A nanobody against a bacterial antitoxin

The target is a bacterial antitoxin with the sequence: MTTISISQLKMNPSPIIALASDYPIAVENRNKVKAYIVGKQLFEKIISLLEDSLDTKEVKKADFAKGKNFETVARDLGI

The starting nanobody, numbered sequentially along its chain, is: QVQLQESGGGLVQAGGSLRLSCAASGSTFTFDNMGWYRQAPGKLRELVAAISDDGFALYADSVKGRFTISRDNAKNTVYLQMNSLKAEDTAVYYCNAKRDSGGKYKKYWGQGTQVTVSS

This is the structural model for those sequences.
């Protein structure tokens, strides 16, 4: 985990955005993580993986289940 | 043709220090980012430290206060000073460099150098 303060973000926005390209940077305020910064390429990769997971979930909903509780939750969500 | 070559790894006792170096060759440009990643057996590769071309350094929380990253842009070289080493720092350390070209990052990796911290 890589953590920066709000003050570091205010003082160094461009280098922090550049460094977030491959690894999310946690932003803390008062010793609590409040947000993560992800660069454009990392964000797009995360979205792509999420879209692939949703497609797989739709197929699994149609064809099989990993367990009774998972199947029940998936049906309740309408997927 | 860009090549990254790590050096300075080895065996060291807990509490000891090592200094890693990584020189880039075959480039006529300054990298936007340089850094160090590490991978222990059975674990995912993790960021250790990174440094921007203007010198802002970012550290993994597990190494803050013990490790210092620096770079020499004229030599296309990045360094990692590792102090107060612990057994958990045992890993292969990989040099990384990135160049933003037209909105597309090109990434370069070294082959890695082993760091082993014995108790």
């Amino acid at each position: 985990m890589t953590t920066i303060s709000i003050s570091q973000l205010k003082m160094n926005p461009s280098p922090i955005i550049a460094l977030a390209s491959d690894y999310p940077i946690a932003v803390e305020n008062r010793n609590k993580v409040k947000a993560y910064i992800v660069g454009k390429q990392l964000f797009e990769k995360i979205i792509s993986l999420l879209e692939d997971s949703l497609d797989t979930k739709e197929v699994k909903k149609a064809d099989f289940a990993k367990g009774k509780n998972f199947e029940t939750v998936a049906r309740d969500l309408g997927i | 043709q860009v090549q990254l070559q790590e050096s300075g790894g080895g065996l060291v006792q807990a509490g000891g220090s090592l200094r890693l170096s990584c020189a880039a060759s075959g480039s006529t440009f300054t990298f936007d980012n340089m850094g160090w990643y590490r991978q222990a057996p059975g674990k995912l590769r993790e960021l250790v430290a990174a440094i921007s071309d203007d010198g802002f350094a970012l550290y993994a929380d597990s190494v803050k206060g013990r490790f210092t990253i620096s770079r020499d842009n004229a030599k296309n070289t990045v360094y990692l000073q590792m102090n107060s080493l612990k057994a958990e720092d045992t890993a292969v350390y990989y040099c990384n460099a990135k160049r933003d070209s037209g909105g597309k990052y090109k990434k370069y990796w070294g082959q890695g150098t082993q760091v082993t911290v014995s108790s």

Every structure and binding outcome here is a computed prediction, and none has been measured.

The first round makes F56L in the binder's CDR2, and predicted affinity falls sharply. F56 lies against target N12, P15, I16 and L19, whereas the leucine variant has no reliable bound position. The smaller side chain probably cannot cover this largely nonpolar patch as the flat ring does.

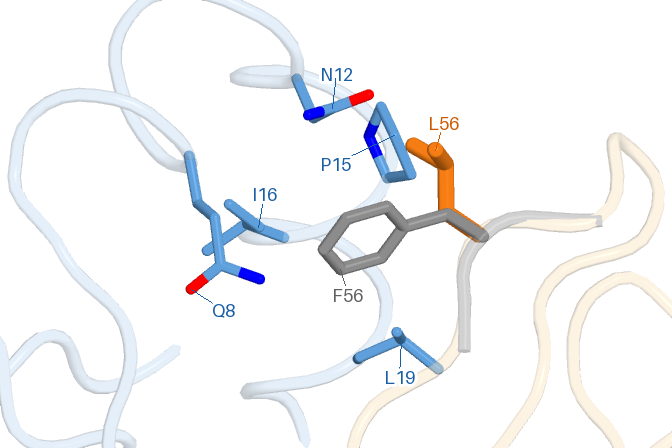
F56L laid onto the earlier pose, with the old side chain gray, the new one orange and target residues, including P15, I16 and L19, blue. Only one of the repeated predictions is pictured each time, with dashes for its possible hydrogen bonds; only those that persist from model to model count as bonds in the text.

With N33S/G103I/Y105F, predicted binding is reduced. Binder N33 hydrogen-bonds to the backbone of target A18 and touches L19, but the shorter serine holds no steady contact. F105 exchanges packing on target S21 and Q41 for packing on A18 and a backbone hydrogen bond to Q41, while I103 only grazes target K40. Losing the asparagine's contacts is a plausible cause, though the mutations are not separated.

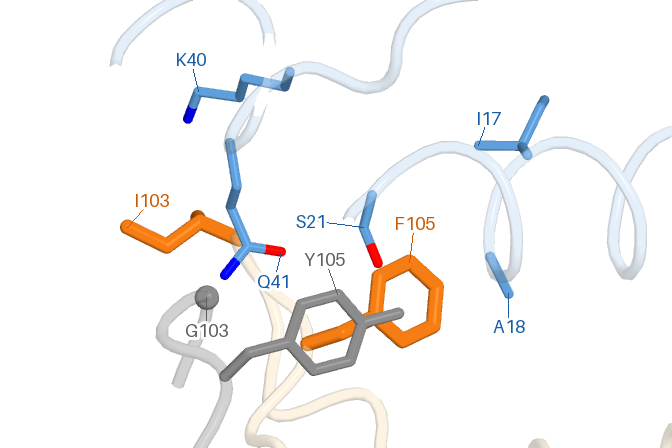
Y105F and G103I beside target A18, S21, K40 and Q41.

Next comes L58F, and the modelled interaction gets much weaker. Binder L58 sits among target T2, L19 and I25, and with phenylalanine there the complex becomes uncertain. A rigid ring may be the wrong shape for this space, despite being hydrophobic.

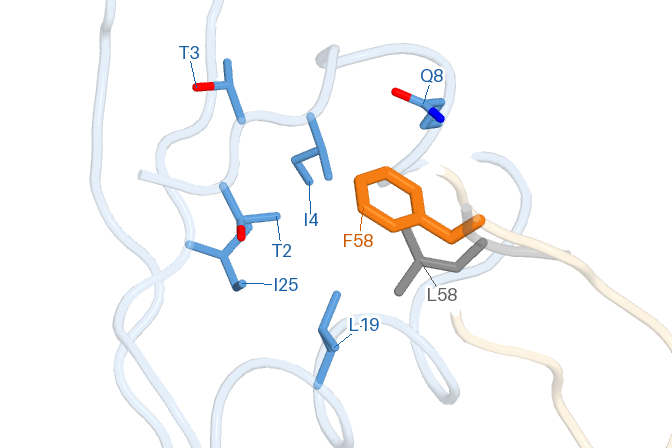
L58F with target T2, I4, L19 and I25.

F56L/G103Q/Y105W decreases predicted affinity. The ring covering target P15 and I16 is again removed, and no dependable pose remains. The decrease is smaller than for F56L alone, but there are no contacts to show whether the two CDR3 mutations compensate.

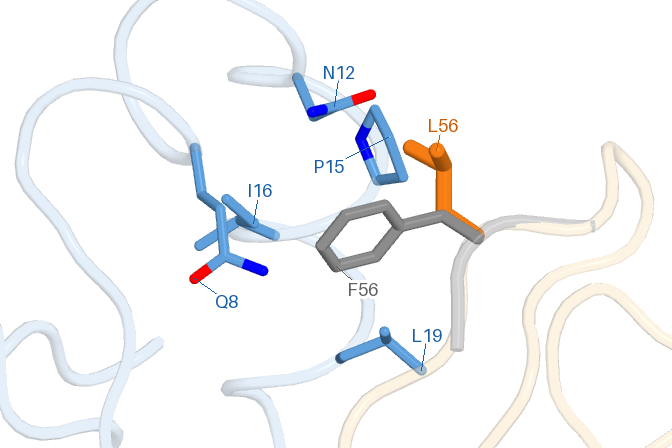
F56L laid onto the earlier pose, near target N12, P15, I16 and L19.

For N33D/F56Y/K107L, predicted binding is far weaker. The mutations put a negative charge near the backbone of target A18, add a hydroxyl to the ring by target P15, and remove the lysine that forms a salt bridge with target D22. Any of these could explain why the binder can no longer be placed with confidence.

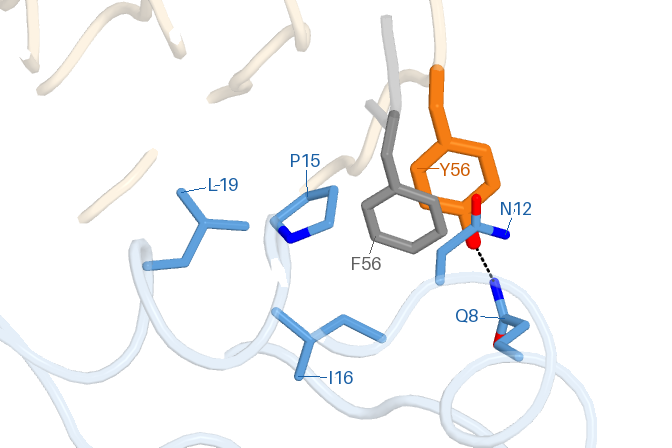
F56Y with target N12, P15, I16 and L19.

The sixth round tries L58Y, and predicted binding is greatly reduced. Leucine's packing against target T2, L19 and I25 again gives way to an unsettled pose. Since tyrosine and phenylalanine behave alike, their shared aromatic bulk is the likely problem.

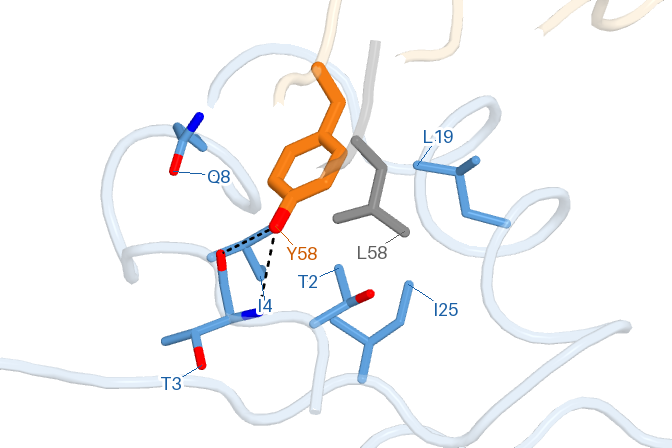
L58Y with target T2, I4, L19 and I25.

With Y59P, still made on the starting sequence, predicted affinity rises. Tyrosine and proline both merely brush target T2, so contacts do not explain the gain. Proline restricts the backbone and might steady the stretch carrying binder L58 and D61, the latter hydrogen-bonded to target M1 and T3. This becomes the best design so far.

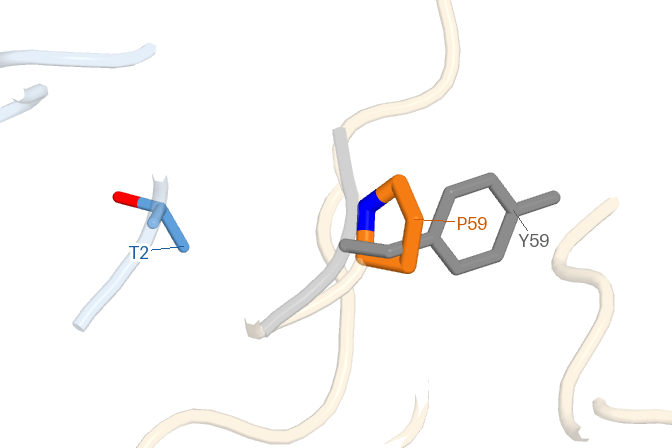
Y59P beside target T2.

Adding S52R/K107N makes the modelled interaction much weaker. Binder S52 rests against target P15 and L19, where a long, charged arginine may not fit, and asparagine cannot keep the salt bridge from K107 to target D22. No clear pose emerges, and the pair is dropped.

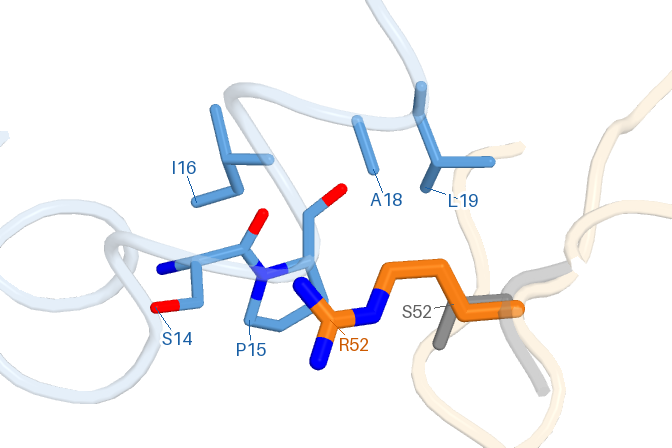
S52R laid onto the earlier pose, near target P15, A18 and L19.

K107R leaves predicted binding essentially unchanged. Arginine forms a salt bridge with target D22 just as lysine does, suggesting that either positive group serves in this setting. The best design so far keeps K107.

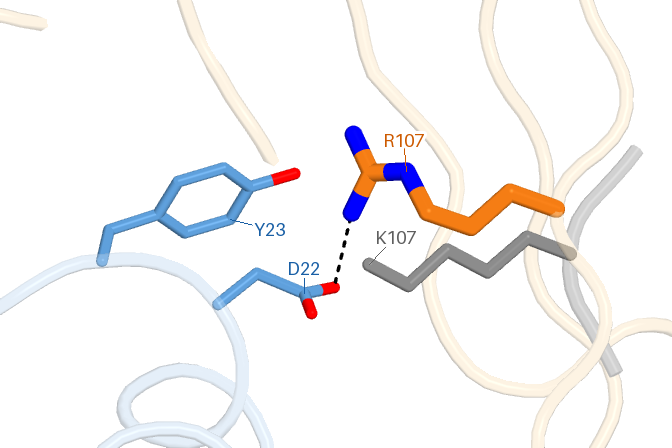
K107R with target D22 and Y23.

The tenth round makes S52A/K107Y, and predicted binding is improved. A52 retains the contacts with target P15 and L19, and binder D54 now also rests on P15. Y107 replaces the salt bridge to target D22 with a hydrogen bond, so a charge at 107 is not indispensable. Alanine may suit its nonpolar neighbors better than serine, but neither mutation is tested alone. Both are carried forward.

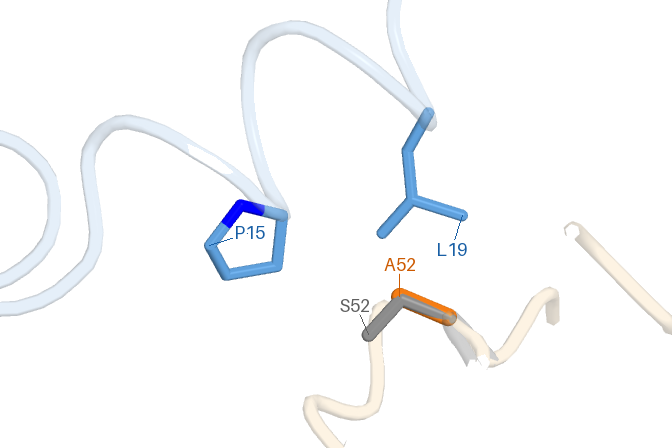
S52A by target P15 and L19, with the old binder laid onto the new pose.

After A52I/L58I/P59V, predicted affinity decreases steeply. All three positions keep their target partners, yet binder N33 loses its contact with target L19, D54 leaves target P15, and K98 loses a hydrogen bond to target S21. Binder Y105 gains a backbone hydrogen bond to target Q41. Three side chains that branch close to the backbone may shift how the binder sits, with costs elsewhere.

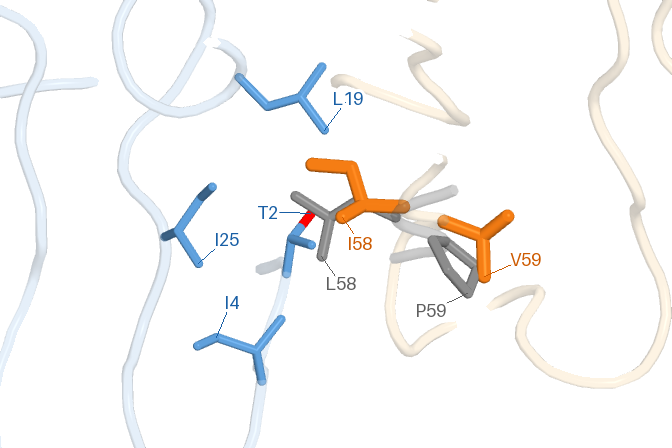
L58I and P59V with target T2, I4, L19 and I25.

A50Y/F56L/L58F gives much weaker predicted binding. A large ring replaces binder A50, which just reaches target L19, and the packing of F56 and L58 around that same leucine gives way to an uncertain complex. F56L and L58F were each damaging alone, so little can be concluded about A50Y.

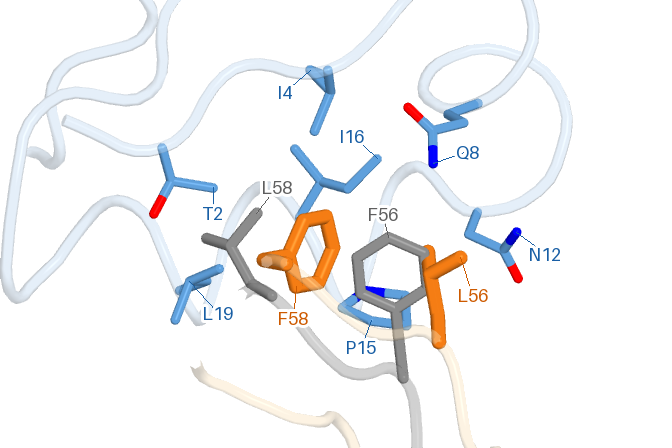
L58F and F56L with target T2, P15, I16 and L19.

With K98S/Y105H/Y107R, all in CDR3, the modelled interaction gets stronger. S98 gives up lysine's salt bridge to target D22 and hydrogen bond to S21, and hydrogen-bonds to D22 instead. H105 keeps the packing on target S21 and Q41 while adding its own hydrogen bond to D22. R107 lies against that aspartate, forms a salt bridge with it and hydrogen-bonds to its backbone. This convergence of polar groups probably underlies the gain, and the three mutations enter the best design so far as a set.

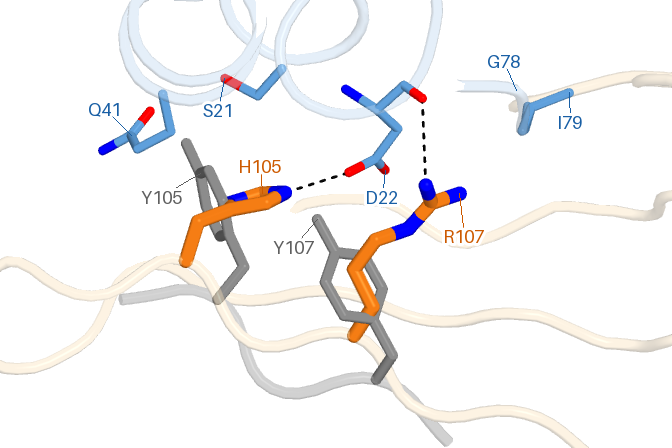
Y105H and Y107R with target S21, D22 and Q41.

The next round makes A52D/R107K, and predicted affinity falls a long way. Binder positions 52 and 54 both lose contact with target P15, and K107 still touches target D22 but lacks the salt bridge. Lysine and arginine were interchangeable earlier, which casts suspicion on the carboxylate placed beside a nonpolar surface. However, arginine may matter more now that binder K98 is gone.

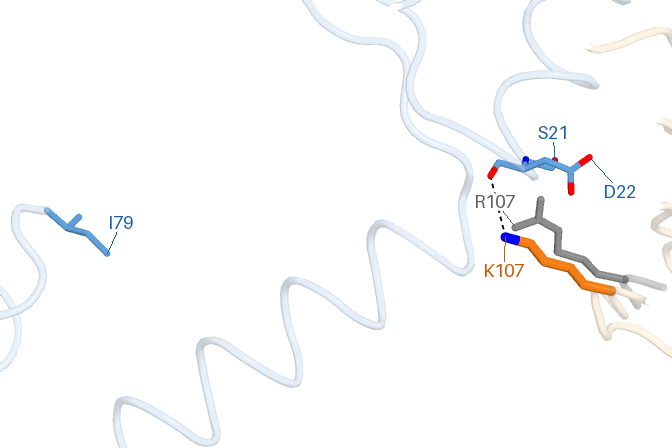
R107K with target S21, D22 and I79.

For N33L/R107K, predicted binding is sharply reduced. L33 still touches target L19, but its side chain cannot make asparagine's hydrogen bonds to target D22 and the A18 backbone. K107 keeps the salt bridge this time, while its hydrogen bond moves from the D22 backbone to target S21. Packing around target L19 also rearranges. The lost bonds at 33 are a likely cost, although the lysine may contribute.

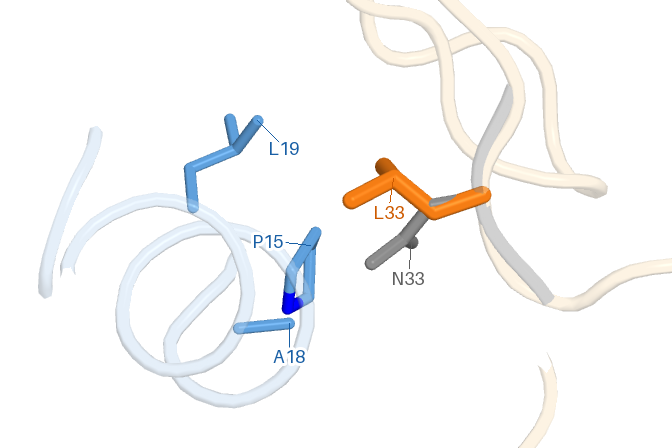
N33L by target P15, A18 and L19, with the old binder laid onto the new pose.

With L58M, predicted affinity stays about the same. Methionine preserves the contacts with target T2, L19 and I25 and also reaches I4. Its flexible chain presumably adapts where rings do not, but the added contact brings no clear benefit, and L58 stays.

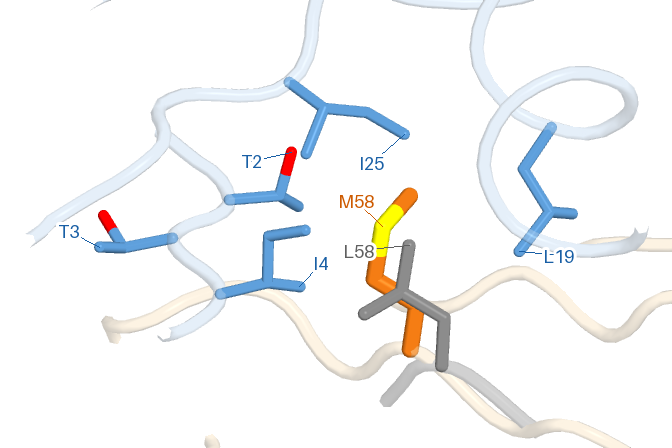
L58M with target T2, I4, L19 and I25.

The best design overall comes from the thirteenth round and differs from the start by S52A/Y59P/K98S/Y105H/K107R. Its predicted binding is far stronger than the starting nanobody's, and its interface is modelled with confidence.

Its sequence is: QVQLQESGGGLVQAGGSLRLSCAASGSTFTFDNMGWYRQAPGKLRELVAAIADDGFALPADSVKGRFTISRDNAKNTVYLQMNSLKAEDTAVYYCNASRDSGGKHKRYWGQGTQVTVSS

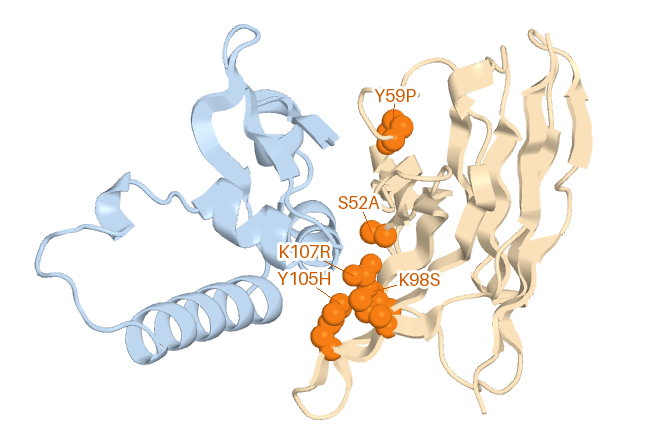
The final complex, with the target pale blue, the binder pale orange and side chains that differ from the start as orange spheres.

Against this target, the predictions favor closely fitted nonpolar side chains over P15, I16, L19 and I25. In the binder, that means phenylalanine at 56, leucine or methionine at 58, and probably a small residue such as alanine at 52. Proline at 59 helps while hardly touching the target. Framework residues L47, against target T2 and Y23, and D61, bonded to target M1 and T3, also take part, though neither is varied.

Around target D22, the predictions favor hydrogen-bonding groups together with a positive charge, supplied by binder N33, S98, H105 and R107, with N33 also holding the target's A18 backbone. The clearest things to avoid in the binder are leucine at 56 and aromatic rings at 58. Bulky or charged residues at 52 and replacements for N33 also look unfavorable, although that evidence comes only from combined mutations.